The chemical problem at this site on TsaE, a bacterial tRNA threonylcarbamoyladenosine biosynthesis protein, was to pair with the exposed backbone of a strand edge while covering a neighbouring surface where hydrophobic side chains lay among glutamates. All structures and effects on binding described here were computed by a structure prediction model, and none was measured.

Target sequence: MQPTEPFISSSSEETFNFAKKFAHSTDYGSIILLKGDLGSGKTTFSKGFSKGLGFDDVILSPTYPILNEYNSNGKFLYHFDLYRLKSMGEFLEIGGLEYLNNHKAITLIEWPELIENIDMINKIEIEFEHISEKKRLIKVL

Starting minibinder, 67 residues: MSYAQARRILEELRKYAERVRRERGIELDWHFQIVEDDGRIYTGVEVSIDDEEIRREVERIIERVLR

Computed backbone of the complex, before any changes:
Amino acid sequence: MQPTEPFISSSSEETFNFAKKFAHSTDYGSIILLKGDLGSGKTTFSKGFSKGLGFDDVILSPTYPILNEYNSNGKFLYHFDLYRLKSMGEFLEIGGLEYLNNHKAITLIEWPELIENIDMINKIEIEFEHISEKKRLIKVL
Amino acid sequence: MSYAQARRILEELRKYAERVRRERGIELDWHFQIVEDDGRIYTGVEVSIDDEEIRREVERIIERVLR
């Protein structure tokens, strides 16, 4: 995968729209790892990405999401947030490895450090960094 | 519930969706989630079809796994 120019986002709306466009160019079978600190834009990116694939993100509750699986016409979006998982064992109990082996799916993983030693085909890494209060740097590696 | 129970619910939903596809020619679309709240695991499921039989069977699947 060829590196792209870093994107400087000045707002949540810009991050959302960047992600929406990025989704349109993402092949099914891809695994996208979202790396960055709290508040760096990963969740906003995830929402824009989901919208770009045509999945409406309906669930923003005061709970901590771990997995969202969307299915439409045999195509899948798997959205993981591994922040609350305590071990590889919990990822395995959820059936995590099966999600990483579906050519009909795009898998989006926030906080992927727990599992980054797993061999993954078609892996795309995206890093989010704070620049200032409202600006973020988004790097597709 | 446990992560294993959540996985089991999803596995059973996938089996049901395949039966519905095979028997009725309907592709079920859904959104399944696993969430954590105060150390406890919960699941949610929404199917995008207006069909009472399908909605009832989805509910029965969840109940059977959690029994």
């Amino acid at each position: 995968m060829q590196p792209t120019e870093p994107f400087i986002s000045s707002s949540s709306e810009e991050t959302f729209n960047f992600a929406k466009k990025f989704a349109h160019s993402t092949d099914y079978g891809s695994i996208i790892l979202l790396k960055g600190d709290l508040g760096s834009g990963k969740t906003t990116f995830s929402k824009g990405f989901s919208k770009g694939l045509g999945f409406d993100d309906v669930i923003l509750s005061p709970t901590y999401p771990i997995l969202n699986e969307y299915n439409s016409n045999g195509k899948f979006l798997y959205h993981f947030d591994l922040y609350r998982l305590k071990s590889m064992g919990e990822f395995l109990e959820i059936g995590g490895l099966e999600y990483l082996n579906n050519h009909k799916a795009i898998t989006l993983i926030e906080w992927p450090e727990l599992i980054e030693n797993i061999d993954m085909i078609n892996k795309i890494e995206i890093e989010f960094e704070h620049i200032s209060e409202k600006k973020r740097l988004i790097k597709v590696l | 519930m446990s992560y294993a129970q959540a996985r089991r619910i999803l596995e059973e939903l996938r089996k049901y969706a395949e039966r519905v596809r095979r028997e009725r020619g309907i592709e079920l679309d859904w959104h399944f989630q696993i969430v954590e709240d105060d150390g406890r695991i919960y699941t949610g499921v929404e199917v995008s079809i207006d069909d009472e039989e399908i909605r009832r069977e989805v509910e029965r699947i969840i109940e059977r796994v959690l029994r």

In the starting model, the binder's first strand, residues 30 to 37, ran along target residues Y64 to N71, joined by backbone hydrogen bonds. The binder's first helix laid Y3, R7 and L10 across the adjacent surface, which included target I94, E98 and Y99. This design was the first running best.

Variant 1, F32S+E36R, sent computed binding down. Binder S32 kept the backbone pairing with target E69 but had no ring. Further along the strand, E36 had formed a salt bridge with target R84 and paired with the backbone of Y64; R36 gave up both, bridging to E90 and hydrogen bonding to the R84 backbone instead. Binder L10 also left target E69 and Y99. Either replacement could have been responsible.

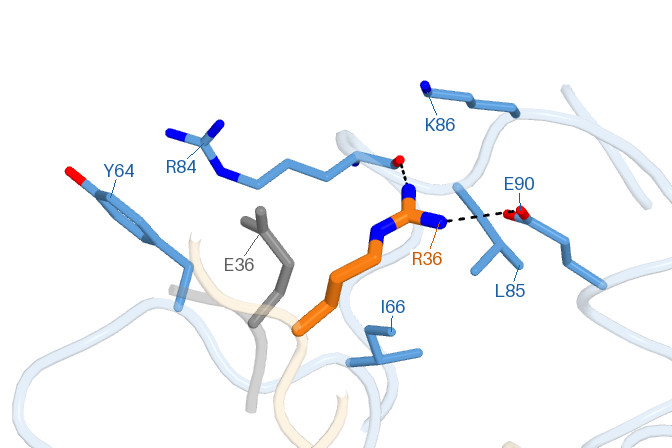
E36R near target Y64, R84 and E90, with the old side chain gray, the new one orange and target residues blue. These views use one predicted model apiece and draw its polar contacts as dashes; the discussion ignores those that don't recur across predictions.

Variant 2, Y3L, left computed binding about the same. In the first helix, the tyrosine had rested against target I66, L85, E90, E93 and I94. Leucine reached only E90 and I94, suggesting that a smaller hydrophobic group was enough.

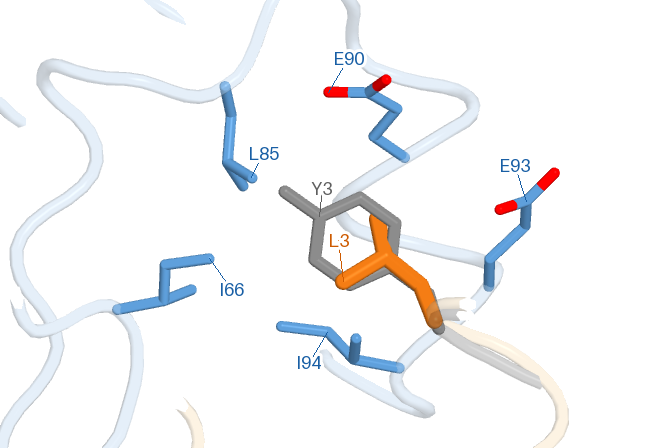
Y3L with target I66, L85, E90, E93 and I94.

With variant 3, Y3R, computed binding fell. Arginine made a salt bridge to target E90 but missed I66 and L85. Elsewhere, binder Q33 and V35 picked up target L60, while W30 lost its hydrogen bond to E69. Leucine had missed I66 and L85 without penalty, so the cost may have come from placing a charge beside hydrophobic I94, or from the changes along the strand.

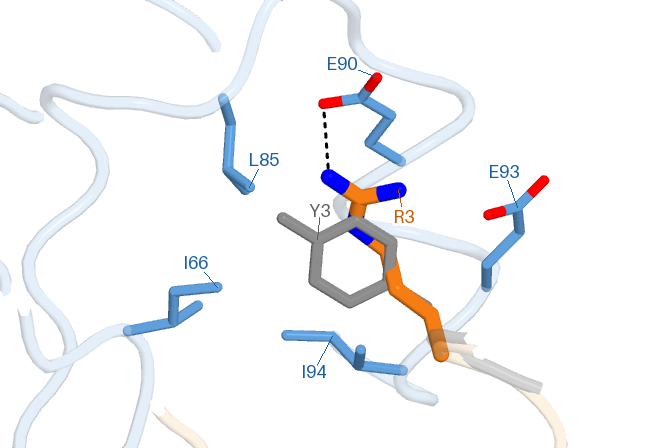
Y3R with target I66, L85, E90, E93 and I94.

Computed binding went down for variant 4, R7F+H31Y. Binder F7 stayed against target I94 and G95 and added Y99, but could not make arginine's salt bridge to E98. On the strand, Y31 preserved histidine's contacts with target N68 and Y70, while neighbouring W30 touched F76 and lost its hydrogen bond to E69. The missing polar links were a plausible cause, though neither replacement was tested alone.

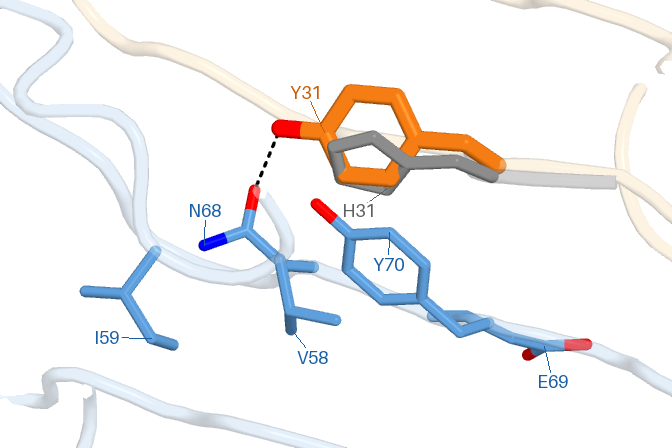
H31Y with target N68, E69 and Y70.

Variant 5, A4V+E27I, made no real difference to computed binding. Valine turned a glancing contact between the binder's helix and target E93 into a firmer one, and loop residue 27 only grazed target N73 before and after. Both positions appeared peripheral.

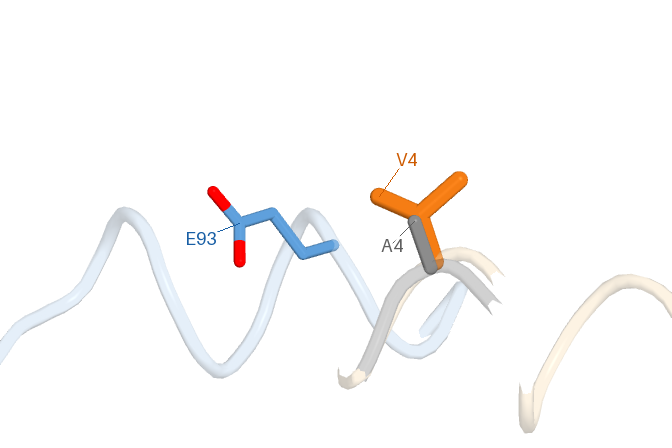
A4V beside target E93.

Variant 6, H31A+Q33Y, drove computed binding far down. Binder A31 touched target I59 and Y70 but lacked histidine's hydrogen bond to N68, and Y33 lay against P62 where glutamine had met N68. Binder W30 lost its hydrogen bond to E69, V35 moved from T63 to P62, and E36 no longer paired with Y64. Together the replacements seemed to have disturbed the strand from end to end.

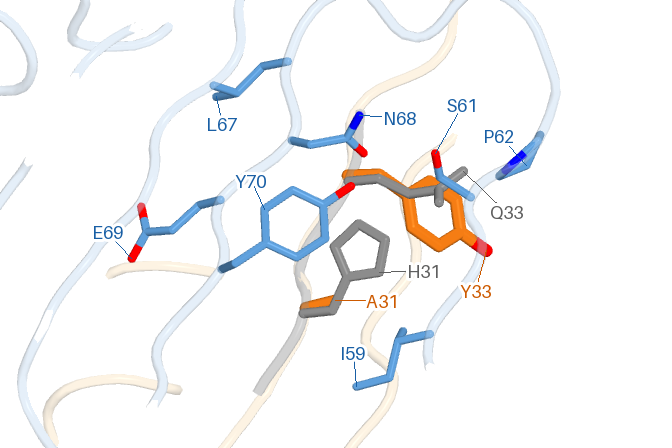
H31A+Q33Y with target I59, P62, N68 and Y70.

Computed binding held steady in variant 7, E27K. This binder loop residue merely brushed target N73 with either charge, so the reversal probably had little to act on.

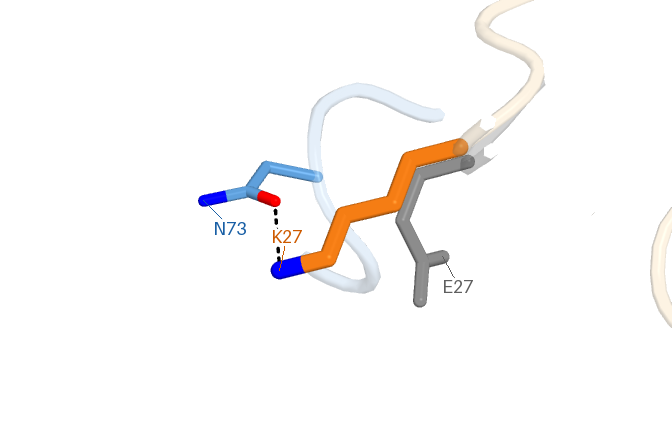
E27K beside target N73.

Variant 8, W30Y, sent computed binding up and became the running best. Like tryptophan, the tyrosine at the start of the binder's strand hydrogen bonded to target E69 and paired with the backbone of N71, but it also lay against E69. Binder R14 gained a hydrogen bond to target Y99, while L28 lost its backbone hydrogen bond to N71. The smaller ring and its hydroxyl may have fitted the glutamate more closely.

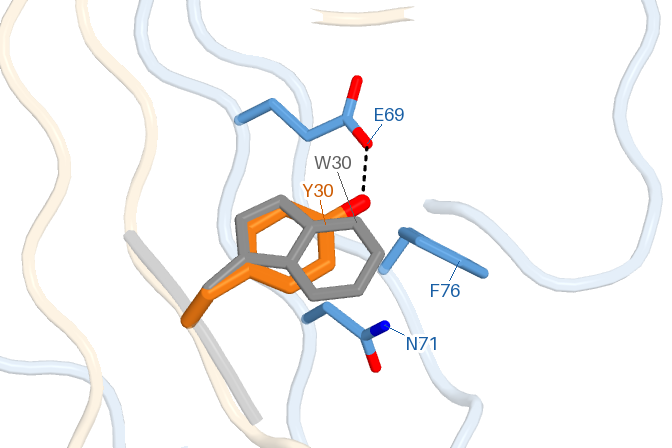
W30Y with target E69, N71 and F76.

Variant 9, A4D, now on the Y30 background, left computed binding essentially unchanged. Aspartate, like alanine, only skimmed target E93, apparently too loosely for the like charges to matter.

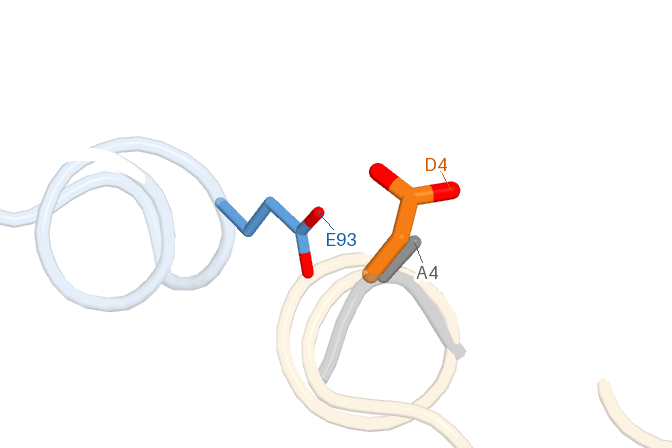
A4D beside target E93.

In variant 10, Y3S, computed binding dropped. Serine retained only target E93, abandoning I66, L85, E90 and I94, and a new contact between binder Q33 and target L60 did not compensate. Taken with leucine and arginine, this suggested that position 3 needed both some bulk and a nonpolar character.

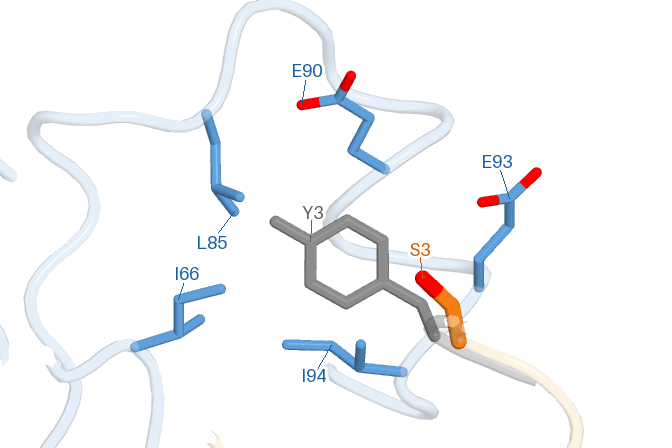
Y3S with target I66, L85, E90, E93 and I94.

Computed binding went up with variant 11, L10R+V45I, which was carried forward as the running best. Binder L10 had simply rested against target E69 and Y99. Arginine kept that contact and added salt bridges to E69 and E98 and hydrogen bonds to Y78 and Y99, its long, positive side chain suiting this cluster of acids and hydroxyls. Binder R14 gave up its links to E69 and Y99, and F32 settled against target L67 and E69. Residue 45, on the binder's second strand, had no lasting target contact as valine or isoleucine. The contacts pointed to R10, but no variant separated the two.

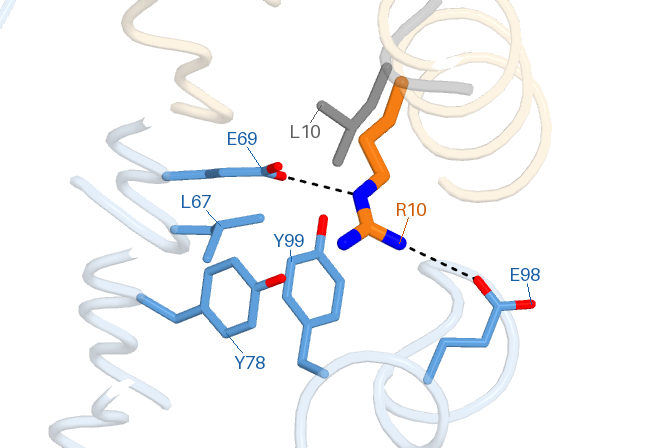
L10R with target E69, Y78, E98 and Y99.

Variant 12, Y30Q, brought computed binding down sharply. Glutamine kept the backbone pairing with target N71 but lost the hydrogen bond to E69 and the ring's contact with both residues. Binder R10 lost its bond to target Y78, and F32 no longer nestled against L67 and E69, although R14 regained its E69 salt bridge. Since tryptophan had also served here, an aromatic ring seemed to help organise this region.

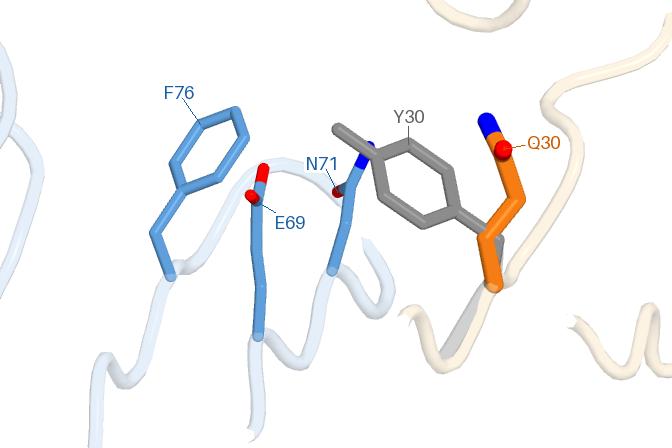
Y30Q with target E69, N71 and F76.

Variant 13, Y3L+A4S, barely moved computed binding. Binder L3 covered target E90, E93 and I94 without reaching I66 or L85, and S4 remained at the fringe of E93, in keeping with the earlier tolerance at both positions.

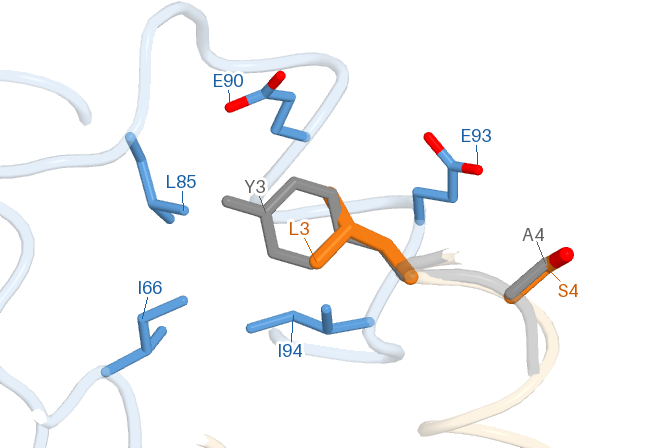
Y3L+A4S with target I66, L85, E90, E93 and I94.

For variant 14, Y3L+D29N, computed binding stayed level. Leucine behaved as in the previous variant. In the binder's loop, asparagine matched aspartate's contact with target S72 and its hydrogen bond to the N73 backbone, so the charge appeared dispensable.

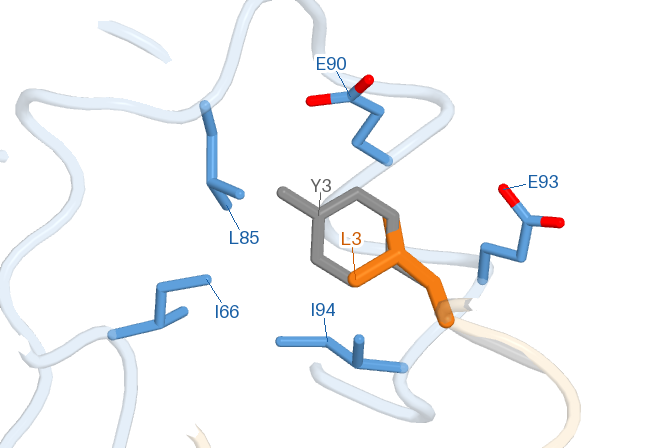
Y3L with target I66, L85, E90, E93 and I94.

Variant 15, Y3L+I26L, produced no clear shift in computed binding. Binder L3 again sat against target E90, E93 and I94, and loop residue 26 made no persistent contact with the target in either form.

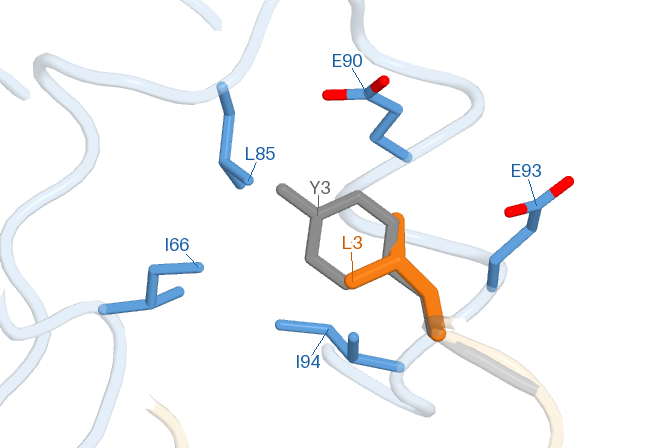
Y3L with target I66, L85, E90, E93 and I94.

Computed binding was about the same after variant 16, E11T. Threonine removed a negative charge on the binder's helix near target E98 and made no stable contact itself, while binder R10 lost its hydrogen bond to target Y78. Either the repulsion had been weak or the two effects offset each other.

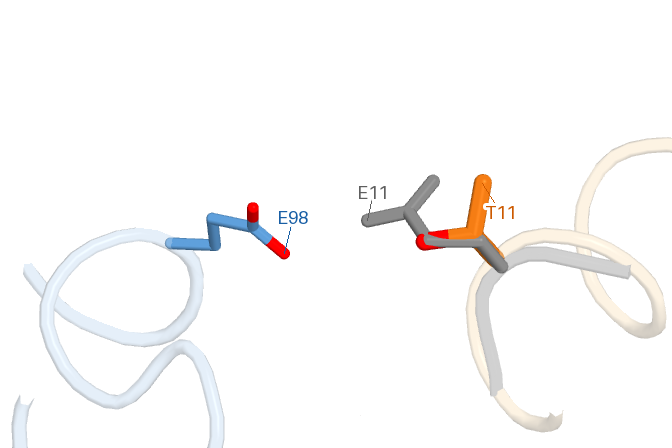
E11T beside target E98.

The best design overall was variant 11, which differed from the start by L10R+W30Y+V45I. Its computed binding was far above that of the starting design, and its interface was predicted with confidence.

Final sequence: MSYAQARRIREELRKYAERVRRERGIELDYHFQIVEDDGRIYTGIEVSIDDEEIRREVERIIERVLR

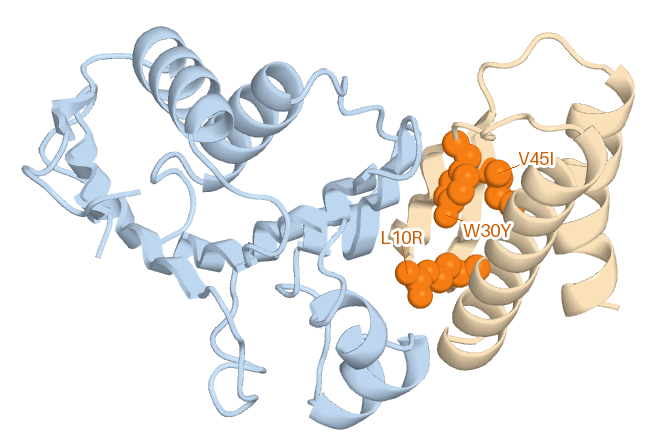
The whole final complex, with the target pale blue, the binder pale orange and the side chains that differ from the start as orange spheres.

The predictions favored a binder whose strand paired with the backbone of target Y64, I66, L67, E69 and N71. On that strand they favored an aromatic hydrogen bond donor at position 30, tyrosine over tryptophan, against target E69. The best design also kept H31 and Q33 at target N68, hydrophobic F32 and I34 against L67, V35 against P65, and E36 opposite R84, though none of these was varied alone. On the helix, the predictions favored tyrosine or leucine at position 3 over target I94, and arginines at 7 and 10 facing the acidic patch of E69 and E98, with the arginines' individual contributions inferred from contacts. Binder positions 4, 11, 26, 27 and 29 tolerated the replacements tried. The choices to avoid, by these predictions, were serine or arginine at position 3, glutamine at 30, and the pairs F32S+E36R, R7F+H31Y and above all H31A+Q33Y, each of which gave up polar links to the target.